The binder covered a mostly helical surface of a DUF721 domain-containing protein from Aureispira, where methionine, isoleucine, leucine and phenylalanine side chains lay among polar and charged ones. The starting design was an 85-residue minibinder that met this surface mainly through its first helix. All structures and effects on binding described here were computational predictions, not measurements.

Target sequence: MGFDIERENKKLRYRRTNDAPVGSVILRMLKAYGIEDKYFEARAKQLWHETMGPTISGYTQNIYVKNRKLYITISSASLRQEISYSKEKIRTFINEGIGQDFIKAVMIW

Starting binder: SLSGVSSKSLADFAELLIRIALRMAREAREKRRRGGDISPEERAEQVRSARDQIENIMKQGKALSEDPKIVAKVREAMRELAELD

A model of the two together, with the target as the first chain:
Amino acid sequence: MGFDIERENKKLRYRRTNDAPVGSVILRMLKAYGIEDKYFEARAKQLWHETMGPTISGYTQNIYVKNRKLYITISSASLRQEISYSKEKIRTFINEGIGQDFIKAVMIW
Amino acid sequence: SLSGVSSKSLADFAELLIRIALRMAREAREKRRRGGDISPEERAEQVRSARDQIENIMKQGKALSEDPKIVAKVREAMRELAELD
Repeated sequence: MGFDIERENKKLRYRRTNDAPVGSVILRMLKAYGIEDKYFEARAKQLWHETMGPTISGYTQNIYVKNRKLYITISSASLRQEISYSKEKIRTFINEGIGQDFIKAVMIW
Repeated sequence: SLSGVSSKSLADFAELLIRIALRMAREAREKRRRGGDISPEERAEQVRSARDQIENIMKQGKALSEDPKIVAKVREAMRELAELD
């Protein structure tokens, strides 16, 4: 009887599952290609706009990540003040939402 | 998705958003009261937006609707928004 393709496919899937979690492999690739900041910037930006609602999103001029710091520019002085009092809570919320303790500080302008 | 966010972080974030919503609604009312440059329609939209924002965050997790402190803050915020409208 010939080669058992289904058994071999099962072995390959089993080995990949046991070697490393999918998230761990992705993180290593992001580091290797030097795109960690851009990847987590996109995730943080998406999370911010999904959770803050249209009014706060409308006052948010820019969101970017550089050297693991999240920079958020806010056009409203009142909103900037409220967010500045809660930078650590925002950092924790964003890191938990993106699934990685990547952001080291939140900078509000 | 908020599946990885702890109940504490979600509650802290919800409190921040409630505070922001109320502050912006109060400021819109203050501008109207002083005869400022915000129309009655703009003020109504700010109040409506604040209400929608609070409702949206409360949908993000069951932990918020089960937290008596957060529920009390939402009740107080909704009462104030109704008075501002």

Each candidate was built on, and compared with, the working design, meaning the best one up to that point. Residues belong to the binder unless labelled as the target's.

## Candidate 1: p.Phe13Met/p.Lys62Arg

Phe13, in the first helix, rested against target Thr51, Met52 and Phe93, while Lys62, in the third, had no lasting contact. The pair was expected to leave binding as it was, and was not kept.

Met13 still met target Phe93 but exchanged the other two partners for target Ile90. Ser9 gained a contact and Leu2 lost one, suggesting a roughly even trade.

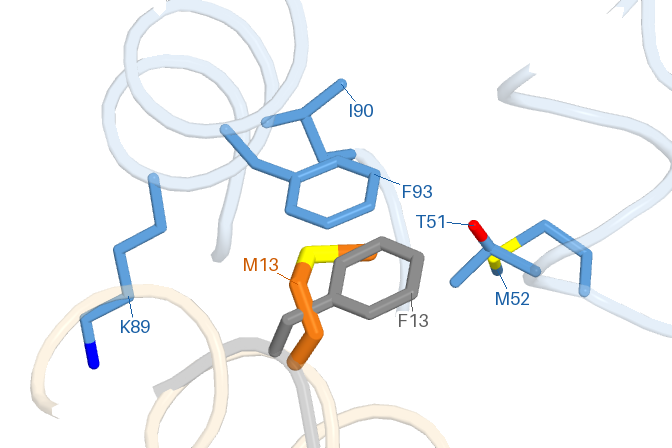
The p.Phe13Met site, with the old side chain in gray, the new one in orange, and target Thr51, Met52, Lys89, Ile90 and Phe93 in blue. These views use one predicted model apiece and draw its polar contacts as dashes; the text counts only contacts that most of the models share.

## Candidate 2: p.Phe13Met/p.Asp37Glu

The same Phe13 replacement came with one at Asp37, a loop residue with no steady partner on the target. Predicted target engagement improved, and this became the working design.

Met13 packed as in candidate 1, and Arg19 added a hydrogen bond to the backbone of target Glu82. The two candidates differed only at positions outside the interface, so the contacts did not clearly explain their different outcomes, and Met13 alone could not be credited.

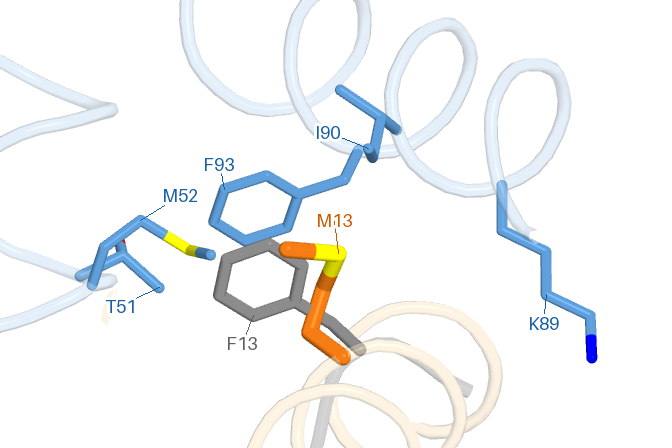
The p.Phe13Met site among target Thr51, Met52, Ile90 and Phe93.

## Candidate 3: p.Asp12Glu/p.Gln46Leu

Asp12 lay against target Lys89, and Gln46, in the second helix, grazed target Tyr59. Modelled binding deteriorated after these replacements, and they were dropped.

Glu12 kept the lysine contact. Leu46 reached target Thr55 as Met24 lost it, and Gln53 gained contacts nearby. Disturbed packing around that threonine was a possible cause, though not an obvious one.

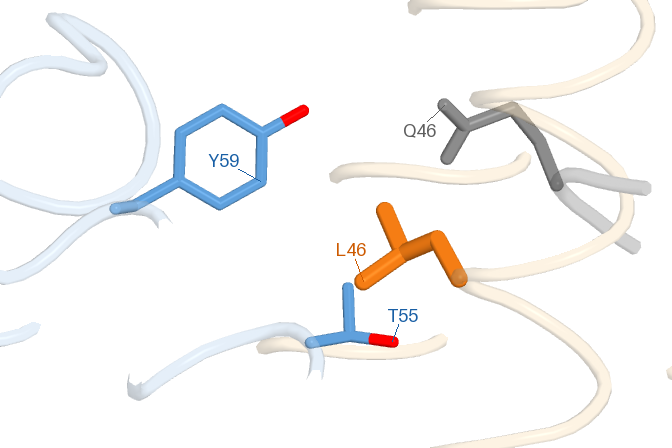
The p.Gln46Leu site beside target Thr55 and Tyr59.

## Candidate 4: p.Arg19Ser/p.Glu27Gln

On the first helix, Arg19 formed a salt bridge with target Glu82 and hydrogen bonds to its backbone and to target Ser86. Glu27 hydrogen-bonded to target Ser78. The replacements were expected to weaken binding and were set aside.

Ser19 managed only a hydrogen bond to target Glu82, Gln27 had no steady partner, and Arg23 lost its bond to target Gln81. Thinning this polar network probably caused the decline.

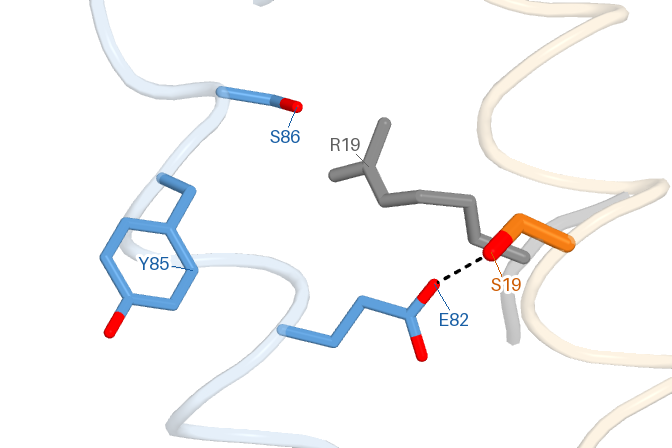
The p.Arg19Ser site with target Glu82, Tyr85 and Ser86.

## Candidate 5: p.Ser9Tyr/p.Leu17Phe

Ser9, early in the first helix, touched target Phe93 and hydrogen-bonded to target Glu96. Two turns along, Leu17 leaned on target Met52. Computed engagement fell far below that of the working design.

Tyr9 spread over target Thr92, Phe93 and Glu96, and Phe17 over target Thr51 and Met52. However, positions 6 and 9 both lost their hydrogen bonds to the glutamate, and the added packing apparently could not compensate.

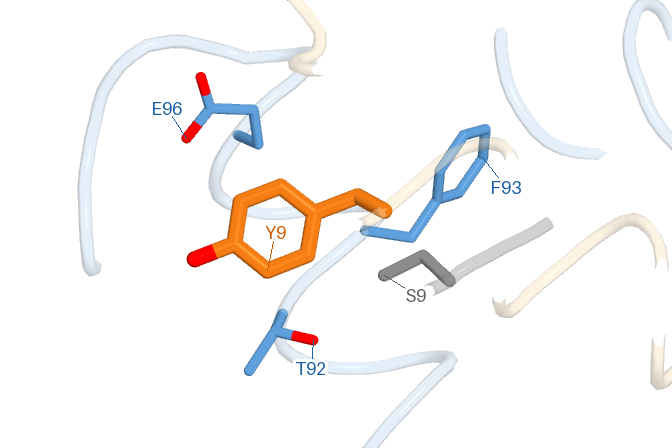
The p.Ser9Tyr site with target Thr92, Phe93 and Glu96.

## Candidate 6: p.Ser9Asn/p.Leu10Ile

Ser9, the partner of target Phe93 and Glu96, was replaced along with Leu10, which only brushed that phenylalanine. Predicted binding deteriorated, so the working design stood.

Asn9 still hydrogen-bonded to target Glu96, but neither new residue packed against target Phe93. Serine may have suited this spot because it was small enough to bond and pack at once.

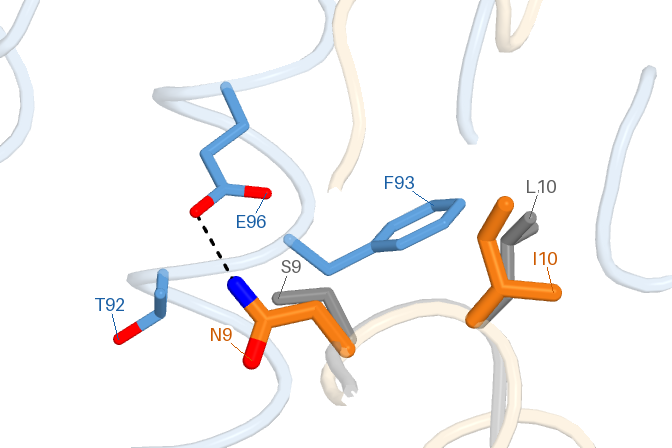
The p.Ser9Asn/p.Leu10Ile sites near target Thr92, Phe93 and Glu96.

## Candidate 7: p.Ser6Lys/p.Met13Arg

Ser6, in the opening loop, held target Glu96 through backbone and side-chain hydrogen bonds, and Met13 sat on target Ile90 and Phe93. This pair was expected to weaken binding greatly and was discarded.

Lys6 merely touched the glutamate, Arg13 lay against target Thr51 and Phe93, and Leu2 and Val5 both lost packing. Placing a charge on a hydrophobic patch was likely costly, as was loosening the loop.

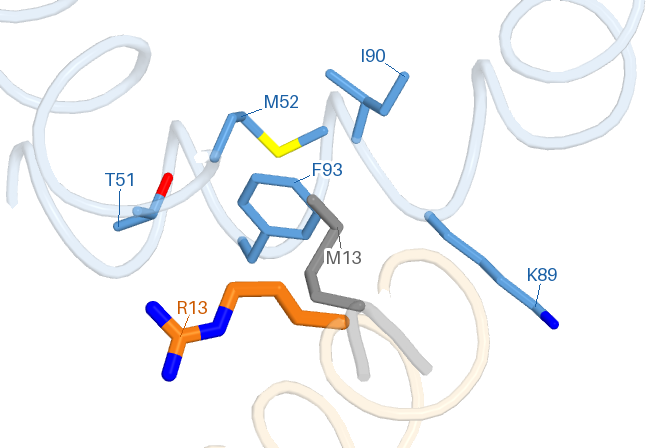
The p.Met13Arg site among target Thr51, Met52, Ile90 and Phe93.

## Candidate 8: p.Arg19Tyr/p.Gln53Lys

Arg19 linked target Glu82 and Ser86, while Gln53, in the second helix, skimmed target Met52, Thr55 and Ile56. Modelled engagement was sharply reduced relative to the working design.

Tyr19 touched target Glu82 without any of arginine's polar bonds, and Arg23 let go of target Gln81. Lys53 settled against target Met52 and Gly53. The missing salt bridge was a plausible cause, although the lysine may have contributed.

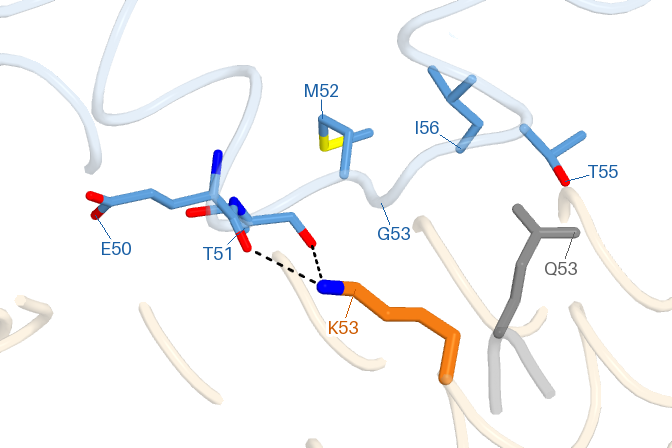
The p.Gln53Lys site facing target Met52, Gly53, Thr55 and Ile56.

## Candidate 9: p.Val5Ile/p.Leu10Glu

Val5, in the opening loop, contacted target Phe93 and Glu96, with Leu10 at the fringe of the same phenylalanine. Computed binding deteriorated, and neither replacement was retained.

Ile5 additionally reached target Gly97, but Glu10 found no partner and Leu2 slipped off target Phe93. Poorer coverage of that ring may have been responsible.

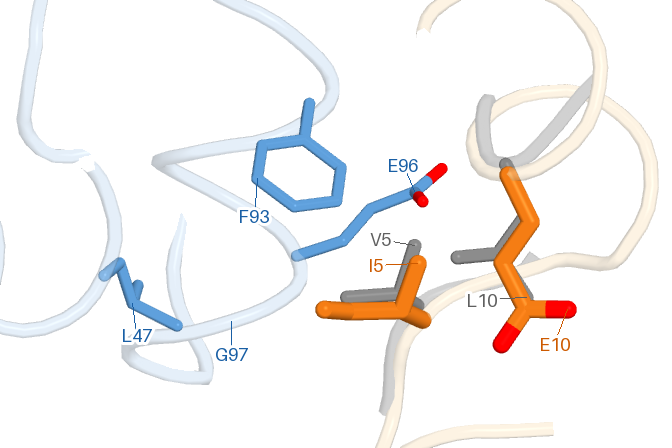
The p.Val5Ile/p.Leu10Glu sites with target Leu47, Phe93, Glu96 and Gly97.

## Candidate 10: p.Leu16Glu/p.Ser49Glu

Leu16, midway along the first helix, nestled against target Ser86 and Ile90. Ser49, in the second, hydrogen-bonded to target Thr55. The replacements were expected to leave binding about the same and were not carried forward.

Glu16 made a hydrogen bond to target Ser86 and a salt bridge with target Lys89, while Glu49 held target Thr55 through a backbone bond. The polar gains perhaps offset lost packing, including that of Ile20 on target Ile56 and Leu79.

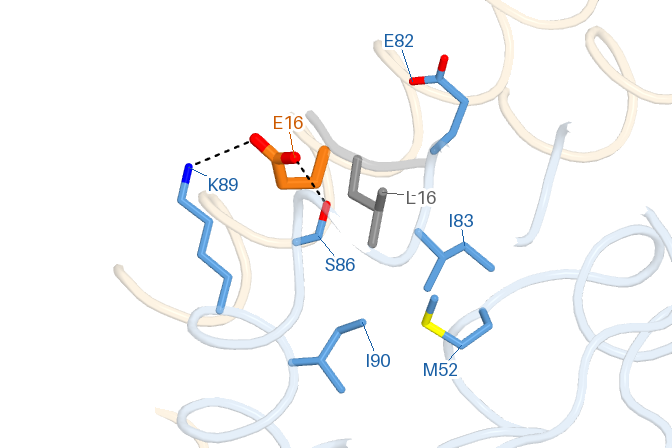
The p.Leu16Glu site with target Ser86, Lys89 and Ile90.

## Candidate 11: p.Ser9Asp/p.Leu16Phe

Ser9 offered its hydroxyl to target Glu96, and Leu16 lay on target Ser86 and Ile90. Predicted engagement dropped steeply compared with the working design.

Asp9 put a negative charge beside target Glu96, which also lost a hydrogen bond from Ser6. Phe16 shifted from target Ile90 toward target Glu82 and Ile83. Charge repulsion and the ring's bulk could both have hurt.

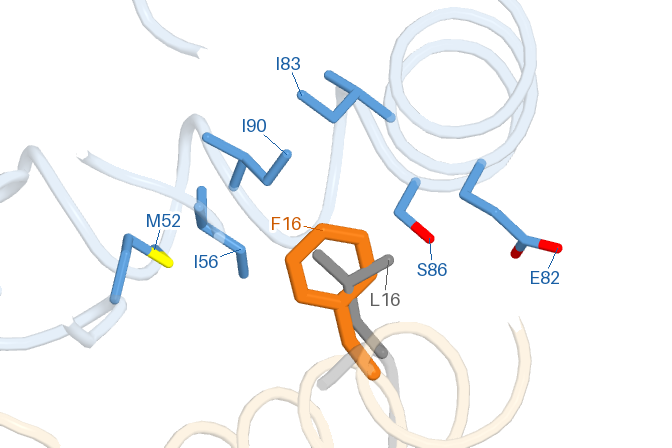
The p.Leu16Phe site among target Glu82, Ile83, Ser86 and Ile90.

## Candidate 12: p.Ser6Glu/p.Arg19Met

Both original residues bonded to acidic groups, Ser6 to target Glu96 and Arg19 to target Glu82. Modelled binding deteriorated after the exchange, leaving the working design in place.

Glu6 kept the backbone bond but brought like charges together. Met19 touched target Glu82 with no salt bridge and no bond to target Ser86. Poorer charge matching at both sites was the likely reason.

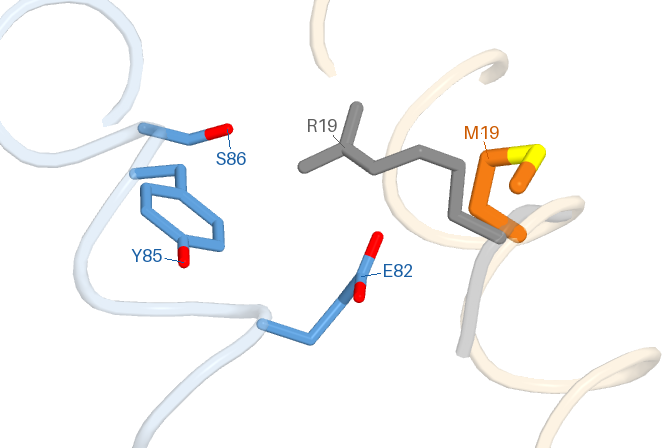
The p.Arg19Met site with target Glu82, Tyr85 and Ser86.

## Candidate 13: p.Leu17Asn/p.Val47Ile

Leu17 rested on target Met52, whereas Val47, in the second helix, made no consistent contact. The pair was expected to improve binding, and both entered the working design.

Asn17 retained the methionine contact and hydrogen-bonded to the backbone of target Thr51. Gln53 gained a bond to the backbone of target Met52, though Ser49 lost one to target Thr55. Pairing with these backbone groups probably helped, but an indirect contribution from Ile47, still off the interface, could not be excluded.

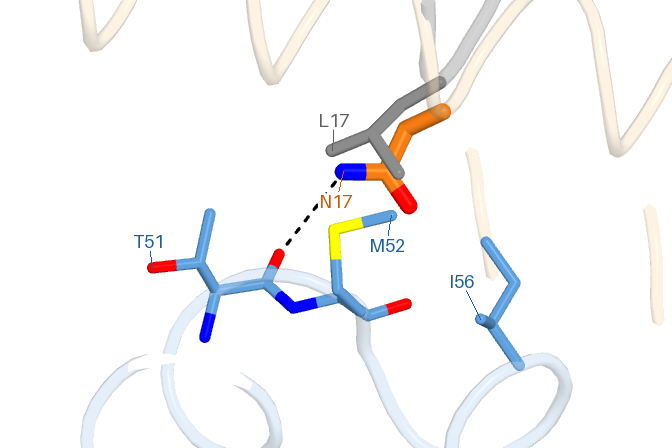
The p.Leu17Asn site beside target Thr51, Met52 and Ile56.

## Candidate 14: p.Leu16Tyr/p.Ile20Leu

In the new working design, Leu16 touched target Met52, Ser86 and Ile90. One turn along, Ile20 fitted among target Ile56, Leu79, Glu82 and Ile83. Computed engagement was greatly reduced, and the pair was rejected.

Tyr16 traded target Ile90 for target Glu82, and Leu20 lost target Ile83. Asp12's salt bridge to target Lys89 and Arg19's bond to target Ser86 also vanished, suggesting that a poorer central fit unsettled the neighbors.

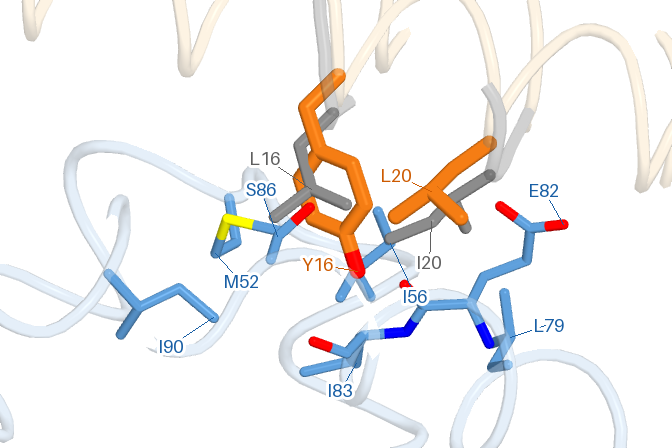
The p.Leu16Tyr/p.Ile20Leu sites with target Met52, Ile56, Leu79, Glu82, Ile83, Ser86 and Ile90.

## Candidate 15: p.Ser6Phe/p.Gln46Ile

Ser6 hydrogen-bonded to target Glu96, and Gln46 now had no stable contact. Predicted binding remained comparable, so the working design was unchanged.

Phe6 gave up those bonds to lie across target Phe93, Glu96 and Gly97, while Ile46 stayed unengaged. Other contacts came and went. Ser6's bonds therefore seemed dispensable when other interactions made up for them.

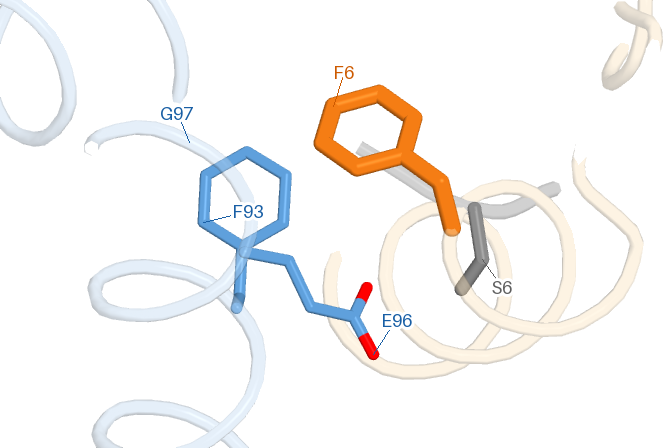
The p.Ser6Phe site with target Phe93, Glu96 and Gly97.

## Candidate 16: p.Leu16Phe/p.Arg23Glu

Leu16 contacted target Met52, Ser86 and Ile90. Farther along the helix, Arg23 touched target Ser78, hydrogen-bonded to target Gln81 and formed a salt bridge with target Glu82. The replacements were expected to weaken binding and were not adopted.

Phe16 again left target Ile90 for target Ile83, and Glu23 set a negative charge next to target Glu82. Repulsion probably added to a less suitable fit.

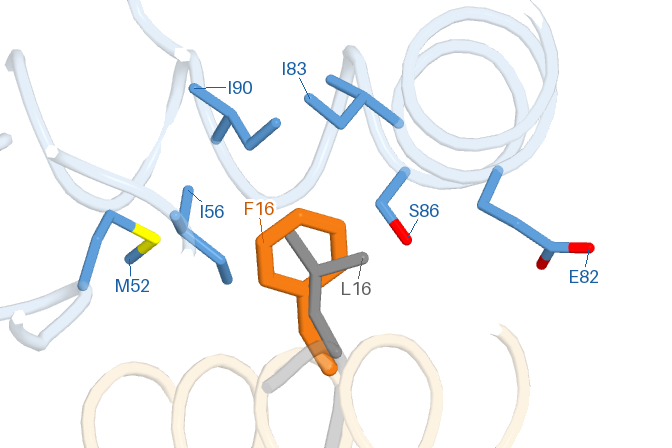
The p.Leu16Phe site among target Met52, Ile83, Ser86 and Ile90.

## What this target wanted from a binder

The best design was candidate 13, carrying p.Phe13Met/p.Leu17Asn/p.Asp37Glu/p.Val47Ile. It was predicted to bind far better than the start, and its interface was modelled with confidence.

Final binder: SLSGVSSKSLADMAELNIRIALRMAREAREKRRRGGEISPEERAEQIRSARDQIENIMKQGKALSEDPKIVAKVREAMRELAELD

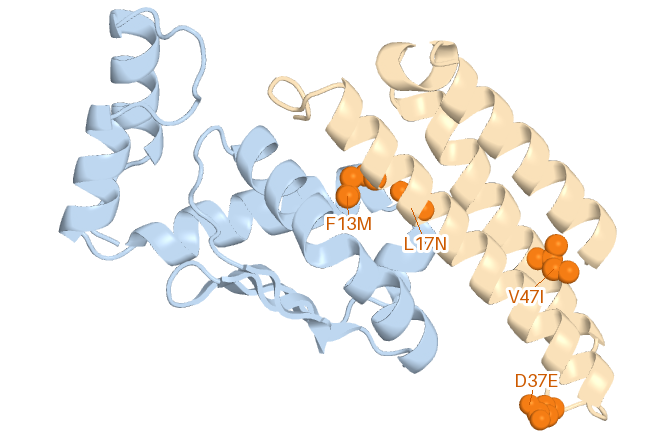
The whole final complex, with the target in pale blue, the binder in pale orange and side chains that differ from the start as orange spheres.

Because replacements came in pairs, preferences at single positions remained inferences. The predictions favored a first helix with moderately sized hydrophobic residues at 13, 16 and 20, covering target Met52, Ile56, Leu79, Ile83, Ile90 and Phe93, with Leu2 and Val5 helping to cover the phenylalanine. Around these, they favored a small hydrogen-bond donor at 9 for target Glu96, arginines at 19 and 23 for target Glu82, and an asparagine at 17 reaching the backbone of target Thr51.

Phenylalanine at 6 or 13 and glutamate at 16 appeared tolerable. The predictions disfavored candidates with an aromatic ring at 16, arginine at 13, an acidic residue facing target Glu82 or Glu96, or any of the tested replacements of Ser9, Leu10 or Arg19.